# Side-chain edits in a minibinder against a nucleotidyltransferase domain

The surface this binder covered was a largely hydrophobic helix face, together with the loop and strand that follow it, with charged residues around the rim. It belongs to a polymerase beta nucleotidyltransferase domain-containing protein from Candidatus Aminicenantes bacterium. All structures and binding effects here were computed, and none was measured.

Target sequence: MKALQEAKKLSIVLAKEFPYERAYLFGSVLKKGRFTRHSDIDIVIKDLDETLFLKAYAFLLGKSNFPVDLKPWELLDEHARKKVEGEGVVLDGEG

Starting binder, 87 residues: QAAAARARGGGRFSPRLQALLYAMLALLLRRKFPGWSEEIVERNAVEAVASNDDLRALFRLVDTLAEEVFGDGSRFKRFLEEFLSRQ

This is the structural model for those sequences.
């Protein structure tokens, strides 16, 4: 799937520019038949400096061919965190 | 801050545009993450605008956040088109 390959490429460049513990790919990009051209690449990022959030977001949007939805792990509720951990794919930035 | 971007020549990235983008991003971020302090919000907007010379990425960011906050990105599309036509 082209969006999954793109998400992995984005994670490589993101990890070079921004310090964070972990990023997860989540949402419709992982669900067969649910991802469309209008769907976002949903990324949850853990332990990114809060003051760098928009800088990182703009960085991703400048490089992505798909819409990106970036969310801080720290603002997710417990239910959402469990879903991301159970259903998400870890983006380790090494490709 | 903006001086480095202008030194690259021919950009559409004026001090007035920087101030507008800063204000829009700060407003949108306050709405999206109401639990963040004003310091965090302001630092975010500054870091995004001052250190990023990719104007299209910044417009995509504004459009993306506005759609999430207001649920209608079409209003910002018209604004962006008018603003770009004046550059």
């Amino acid at each position: 799937m082209k969006a999954l390959q793109e998400a992995k490429k984005l994670s490589i460049v993101l990890a070079k520019e921004f310090p964070y513990e972990r990023a997860y790919l989540f949402g419709s990009v992982l669900k067969k038949g649910r991802f469309t051209r209008h769907s976002d690449i949903d990324i949850v990022i853990k332990d990114l400096d809060e003051t760098l959030f928009l800088k990182a977001y703009a960085f991703l949007l400048g490089k992505s061919n798909f819409p990106v939805d970036l969310k801080p792990w720290e603002l997710l509720d417990e239910h959402a965190r469990k879903k991301v951990e159970g259903e998400g794919v870890v983006l380790d930035g090494e490709g | 801050q903006a001086a480095a971007a202008r030194a690259r020549g021919g950009g559409r990235f004026s001090p007035r545009l920087q101030a507008l983008l800063y204000a829009m991003l700060a407003l949108l971020l306050r709405r999206k993450f109401p639990g963040w302090s004003e310091e965090i919000v302001e630092r975010n907007a500054v870091e995004a605008v001052a250190s990023n010379d990719d104007l299209r990425a910044l417009f995509r960011l504004v459009d993306t956040l506005a759609e999430e906050v207001f649920g209608d990105g079409s209003r910002f599309k018209r604004f962006l088109e008018e603003f770009l036509s004046r550059q």

In the starting model, the binder's Leu25, Leu29, Ala48 and Leu61 surrounded target Leu54, while its Phe33 and Trp36 lay against a patch formed by target Phe53, Pro72 and Leu75. Binder Asn44 and Arg60 hydrogen-bonded to the target's backbone. Each variant was made from, and compared with, the best design up to that point, called the template.

## 1. R31K/E68Q

The R31K/E68Q variant was predicted to bind more strongly than the starting template. Binder Glu68, on helix 4, had sat near the like-charged target Asp69. Neutral Gln68 hydrogen-bonded to that aspartate and to target Tyr57, which binder Thr64 now also touched. Position 31 made no steady contact with either side chain, so relief of repulsion seemed the likelier cause, though neither edit was tested alone. Both were carried forward.

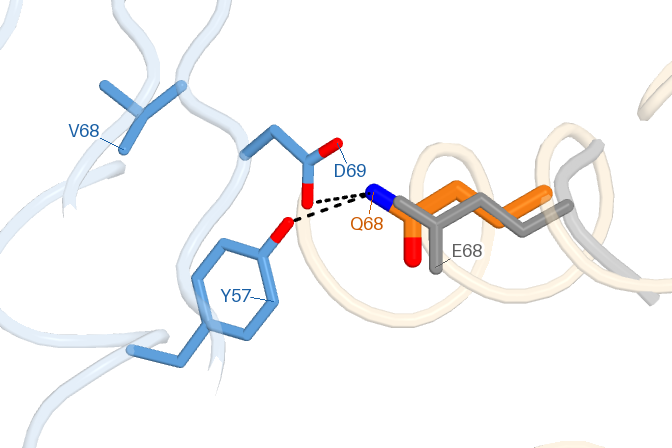
E68Q beside target Tyr57, Val68 and Asp69, with the old side chain in gray, the new one in orange and target residues in blue. Throughout, dashed lines are the polar contacts of just the one model drawn; only those that persist from model to model count as bonds in the text.

## 2. L29N

L29N left the binder about equally good in prediction. On helix 2, Asn29 rested against target Leu54 as the leucine had. Binder Leu25 lost that contact, while binder Ser51 gained a hydrogen bond to target Lys55 and binder Thr64 reached target Leu61. These shifts may have offset one another. The template was kept.

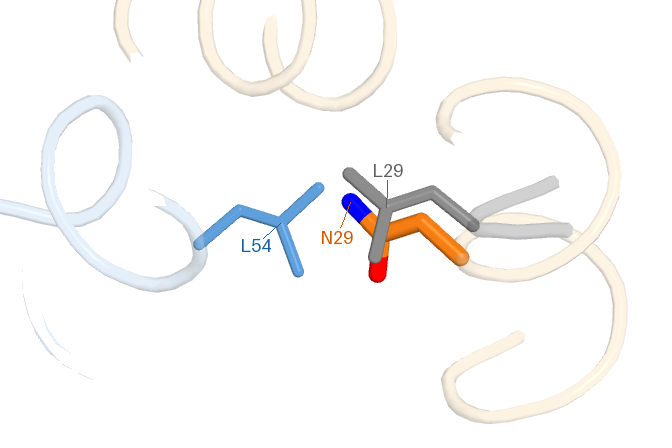
L29N next to target Leu54.

## 3. F33Y/L65V

Set against the template, F33Y/L65V underperformed in predicted binding. The binder's loop residue Tyr33 kept phenylalanine's contacts with target Phe53, Pro72 and Leu75 and added a hydrogen bond to the backbone of target Leu70. On helix 4, however, the shorter Val65 only grazed target Tyr57. Binder Thr64 also left that ring, and binder Trp36 let go of target Glu50. Thinner packing around the target's tyrosine may have outweighed the new bond.

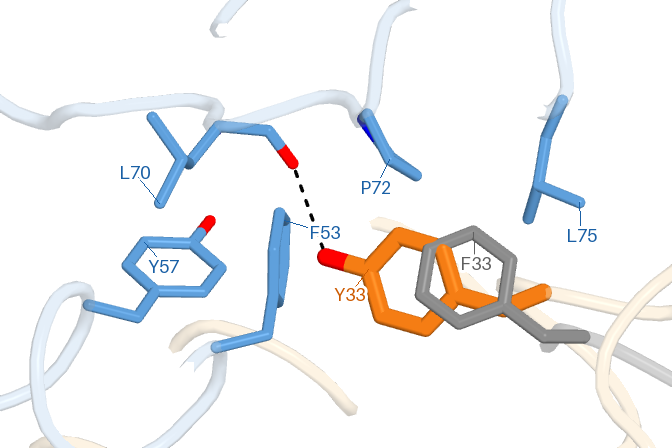
F33Y with target Phe53, Tyr57, Leu70, Pro72 and Leu75.

## 4. F33H

The binder was changed by F33H, and a large impairment of predicted binding followed. Binder Phe33 had covered target Phe53, Pro72 and Leu75, but the histidine variant could not be placed reliably on the target. A polar imidazole may suit this greasy patch poorly, although no trustworthy contacts were available to confirm that.

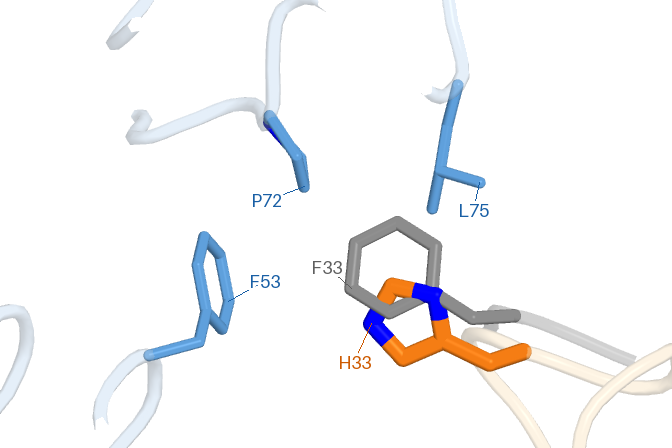
F33H near target Phe53, Pro72 and Leu75, with the variant laid onto the earlier design's pose.

## 5. L25I/R43Y

The L25I/R43Y variant was modelled as a far weaker binder than the template. Ile25 on helix 2 hardly reached target Leu54, which the leucine had touched, while Tyr43 on helix 3 took over arginine's contact with target Thr51. Binder Trp36 parted from target Glu50, and binder Asn44 from target Thr51. The start of the target helix seemed more loosely held, but either edit could have been responsible.

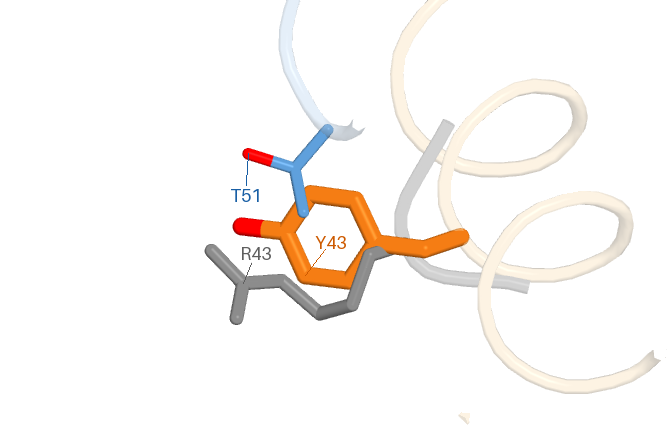
R43Y against target Thr51.

## 6. F33W/L61F

F33W/L61F left the binder much weaker by computation, with no dependable binding position. Binder Phe33 had covered the patch around target Pro72, and binder Leu61, on helix 4, had nestled among target Leu54, Tyr57, Ala58 and Leu61. Both replacements were hydrophobic but larger, so crowding at either site was a plausible cause.

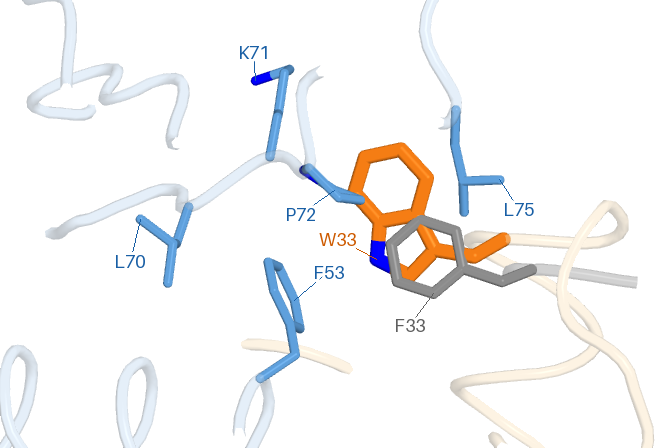
F33W with target Phe53, Leu70, Lys71, Pro72 and Leu75.

## 7. N44V/A48W

In predicted binding, N44V/A48W fell short of the template. Binder Asn44, on helix 3, had hydrogen-bonded to the backbone of target Glu50, Phe53 and Leu54, which valine's hydrocarbon side chain cannot do. Trp48 extended alanine's contact with target Leu54 to Lys55 and Ala58. Meanwhile, binder Arg60 lost its bonds to the backbone of target Leu61 and Ser64, and binder Trp36 its bond to target Glu50. The extra packing apparently did not repay the lost hydrogen bonds.

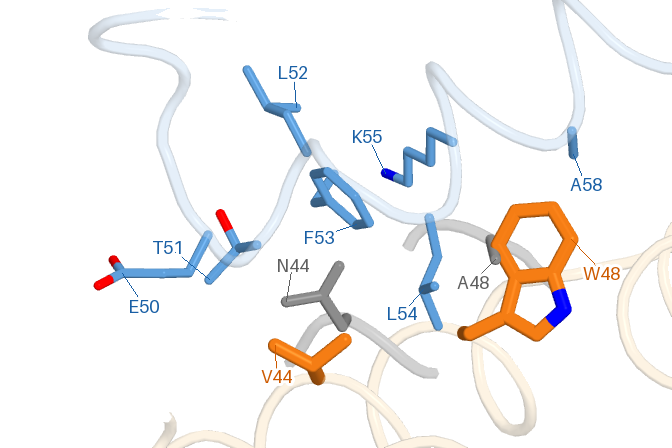
N44V/A48W along target Glu50 through Lys55, and Ala58.

## 8. A48L/R60E

With A48L/R60E came a steep drop in predicted binding. Binder Leu48 touched target Leu54, just as alanine had. Binder Arg60, on helix 4, had hydrogen-bonded to the backbone of target Leu61, Ser64 and Phe66, where the helix gives way to a loop. Glu60 merely brushed target Leu61, and binder Trp36 lost target Glu50. Exposed carbonyls at a helix end favor a positive hydrogen-bond donor, so the charge reversal was the likelier culprit.

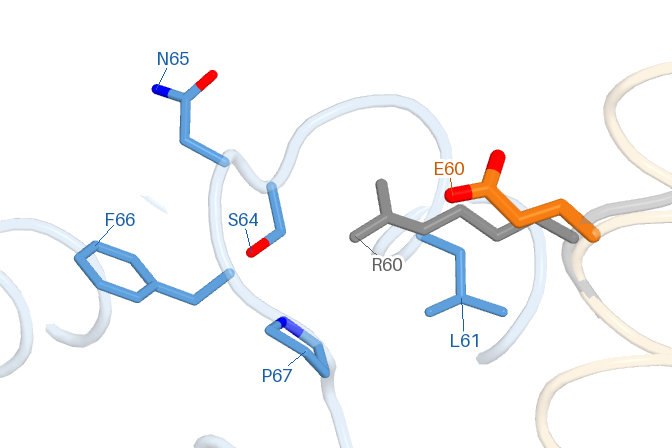
R60E near target Leu61, Ser64, Asn65, Phe66 and Pro67.

## 9. A45K/R60Q

The A45K/R60Q variant was predicted to bind far more weakly than the template. Binder Gln60 still leaned on target Leu61 but made none of arginine's backbone bonds. Lys45 on helix 3 gave up alanine's faint contact with target Leu54, and binder Trp36 again lost target Glu50. Together with variant 8, this suggested that arginine's reach and charge mattered, although both tests included a second edit.

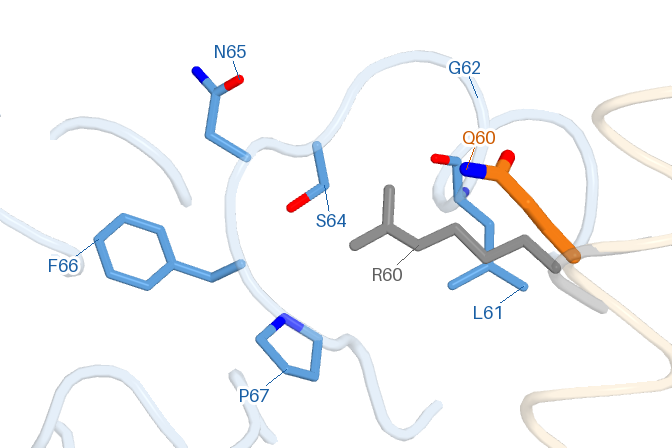
R60Q near target Leu61, Gly62 and Ser64 through Pro67.

## 10. E47Q

E47Q left the binder weaker in prediction. Glu47 on helix 3 had rested against target Leu52, whereas Gln47 only skimmed target Thr51, Leu52 and Lys55. The two side chains are nearly the same size, so the lost negative charge near the target's lysine may have mattered along with the looser fit.

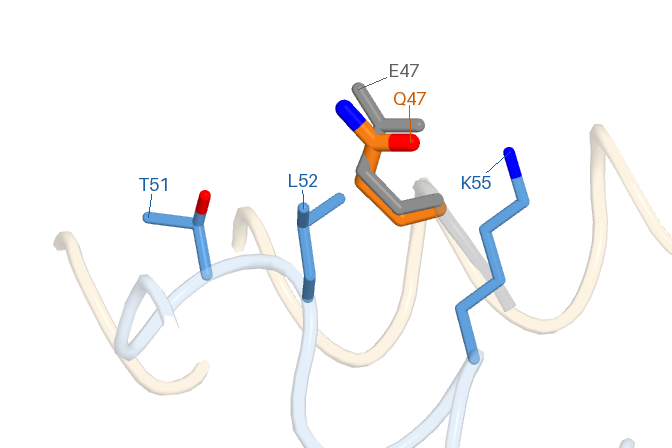
E47Q beside target Thr51, Leu52 and Lys55.

## 11. S51G

S51G outperformed the template in computed binding. Binder Ser51, on helix 3, had only grazed target Lys55, and Gly51 made no steady contact, so the contacts did not explain the gain. Glycine may have eased the backbone turn at the end of the helix. This variant became the template.

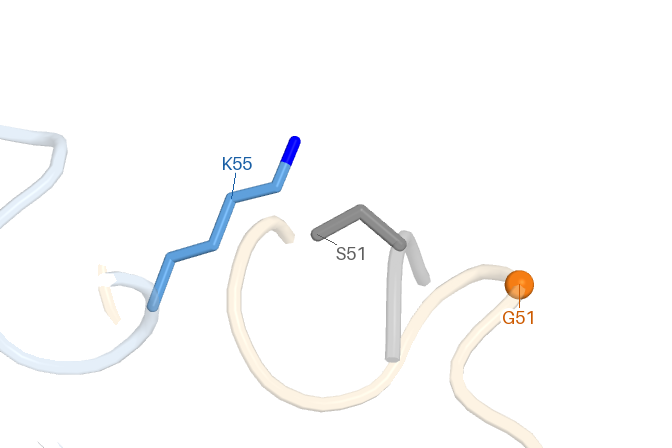
S51G near target Lys55.

## 12. N44H/Q68H

The edits N44H/Q68H brought a severe impairment of predicted binding. Of asparagine's backbone partners, binder His44 stayed bonded only to target Glu50. Binder His68 traded the bond to target Tyr57 for one to target Asp40. Binder Lys32 gained a salt bridge with target Asp69, but contacts with target Leu52, Leu54 and Ala58 were lost elsewhere. As in variant 7, the replacement at position 44 seemed a poorer match for the backbone than the compact amide.

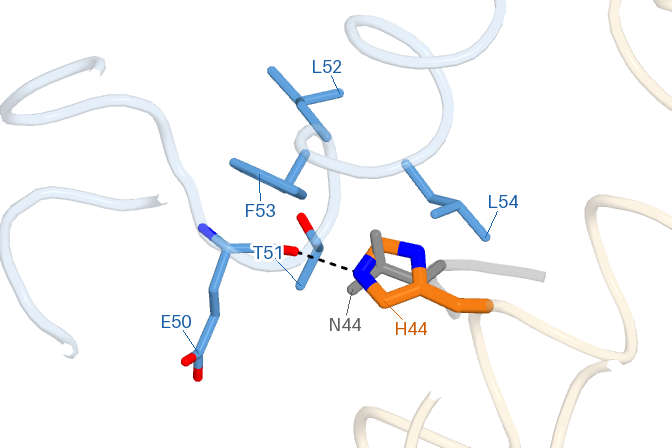
N44H with target Glu50 through Leu54.

## 13. L29I/F33Q

The L29I/F33Q variant was predicted to bind about as well as the template. Binder Gln33 kept only target Leu75 from phenylalanine's patch, while binder Ile29 held target Leu54 and also reached Phe53, perhaps compensating. An aromatic ring at position 33 was therefore not indispensable in this setting, and polarity alone could not account for the F33H result. The template stayed as it was.

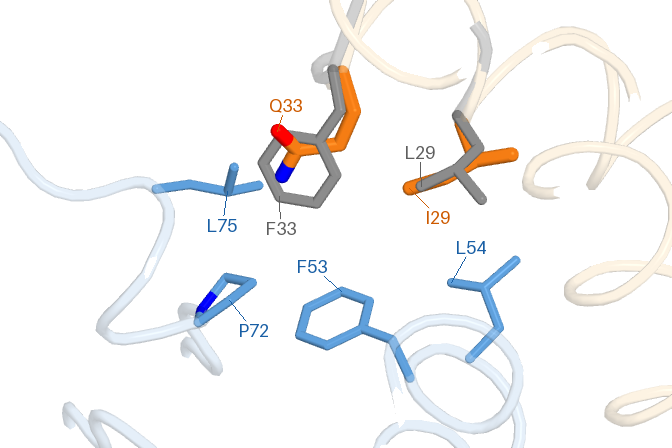
F33Q and L29I with target Phe53, Leu54, Pro72 and Leu75.

## 14. E47L/L61Y

E47L/L61Y left the binder far weaker in prediction, and the model settled on no reliable complex. In this template, binder Glu47 had formed a salt bridge with target Lys55, which leucine cannot make. Tyr61 put a large ring where the binder's leucine had fitted among target Leu54, Tyr57, Ala58 and Leu61. Lost charge pairing and crowding could both have contributed.

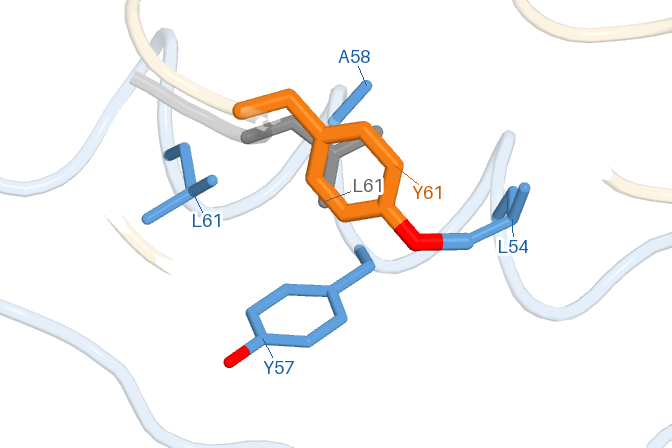
L61Y against target Leu54, Tyr57, Ala58 and Leu61.

## 15. E47K/L61V

Compared with the template, E47K/L61V underperformed in modelled binding. Binder Lys47 hydrogen-bonded to target Thr51 but replaced the salt bridge to target Lys55 with a like-charged neighbor. The shorter binder Val61 no longer reached target Leu54, and binder Arg60 lost its bond to the backbone of target Phe66. Either edit offered a reasonable explanation.

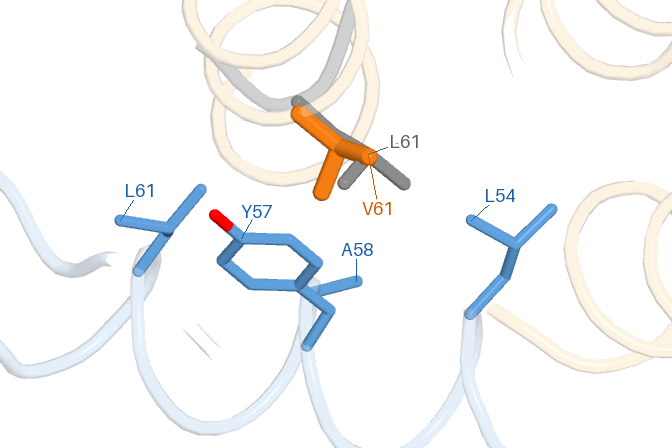
L61V against target Leu54, Tyr57, Ala58 and Leu61.

## 16. F33Y/Q68P

The binder was changed by F33Y/Q68P, and predicted binding declined. Binder Tyr33 retained the contacts with target Phe53, Pro72 and Leu75. Binder Pro68 lost glutamine's hydrogen bond to target Tyr57 and may also have distorted helix 4. Proline was the more obvious suspect, but tyrosine had featured in weaker variant 3 too and could not be cleared.

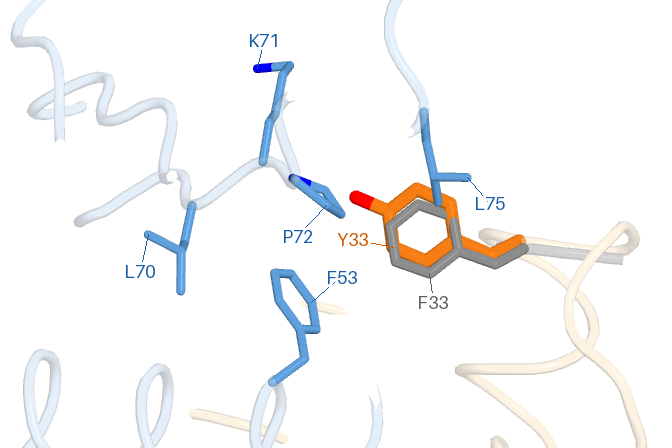
F33Y with target Phe53, Leu70, Lys71, Pro72 and Leu75.

## 17. R43V/L61I

The R43V/L61I variant was computed to be a much weaker binder than the template. Binder Val43 still touched target Thr51, and binder Ile61 kept all of leucine's partners. Elsewhere, binder Trp36 lost its packing against target Glu50, and binder Glu47 left target Leu52. These changes hardly explained so large a drop. Both new residues are beta-branched and may have sat less comfortably in their helices.

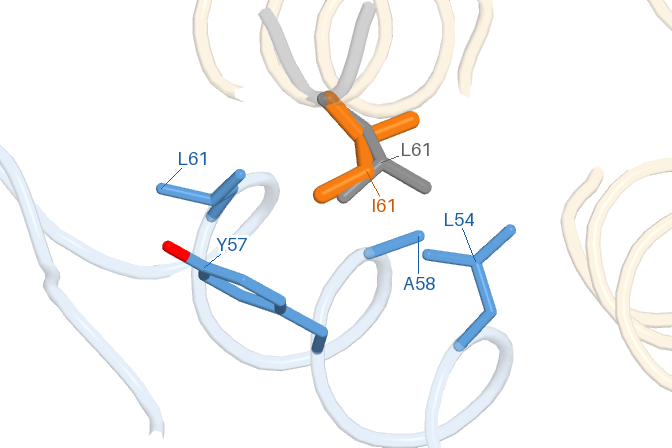
L61I against target Leu54, Tyr57, Ala58 and Leu61.

## 18. W36V/I40Y

W36V/I40Y left predicted binding essentially unchanged. The binder's loop residue Trp36 had hydrogen-bonded to target Glu50 and touched Phe53 and Leu75, whereas Val36 made no steady contact. Tyr40 on helix 3 lay against target Glu50 as isoleucine had, and its bulk may have compensated. This cautioned against blaming earlier declines on the lost tryptophan bond alone. The template was retained.

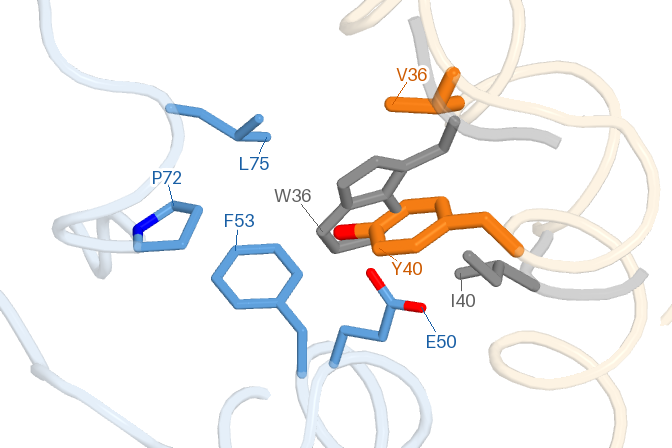
W36V/I40Y with target Glu50, Phe53, Pro72 and Leu75.

## 19. K32R/N52T

K32R/N52T surpassed the template in predicted binding. Lys32 on helix 2 had made no steady contact, while the longer Arg32 formed a salt bridge with target Asp69, despite lying near the like-charged target Lys71. The binder's loop residue Thr52 brushed target Lys55 and Ala58, where asparagine had brushed only Ala58. The salt bridge was the likelier source of the gain, though it was not isolated. Both edits were kept.

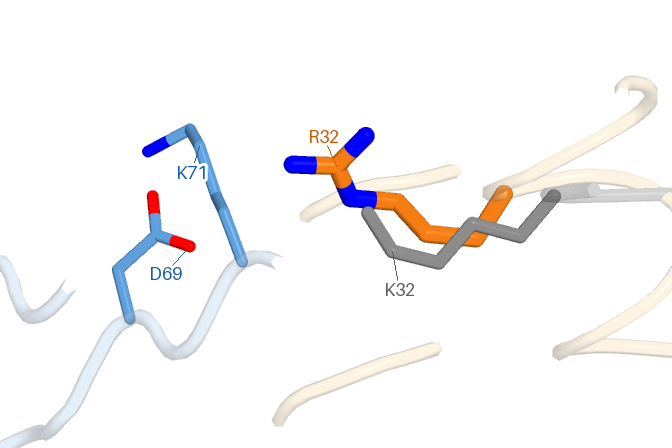
K32R between target Asp69 and Lys71.

## What this target wants from a binder

The best design was variant 19, carrying R31K/K32R/S51G/N52T/E68Q. It was predicted to bind far better than the starting design, with a confidently modelled interface.

Final sequence: QAAAARARGGGRFSPRLQALLYAMLALLLRKRFPGWSEEIVERNAVEAVAGTDDLRALFRLVDTLAEQVFGDGSRFKRFLEEFLSRQ

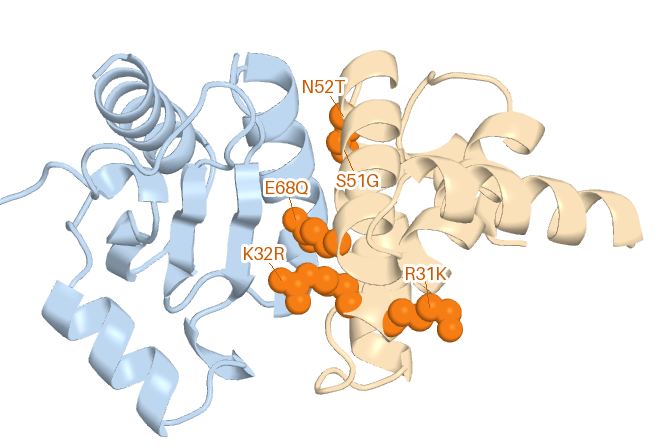
The final complex, with the target in pale blue, the binder in pale orange and side chains that differ from the start as orange spheres.

The predictions favored keeping the hydrophobic center and tuning the rim. Around target Leu54, Tyr57 and Ala58, that meant leucine at binder positions 25 and 61 and a small alanine at 48. Phenylalanine at binder position 33 remained the safest cover for target Phe53, Pro72 and Leu75. They also favored binder Asn44 and Arg60 for bonding to the backbone at opposite ends of the target helix, and binder Arg43 beside target Thr51. Most of these preferences came from paired edits, so they are inferences.

At the rim, the predictions favored an acid at binder position 47 near target Lys55, and a neutral amide at 68 and an arginine at 32 near target Tyr57 and Asp69. Glycine at binder position 51 helped without a steady contact. Position 29 was tolerant, and Trp36 could be replaced when Tyr40 came with it.

The predictions argued against histidine at binder position 33, aromatic or beta-branched residues at 61, an acid facing target Asp69, and giving up backbone hydrogen bonds for extra bulk.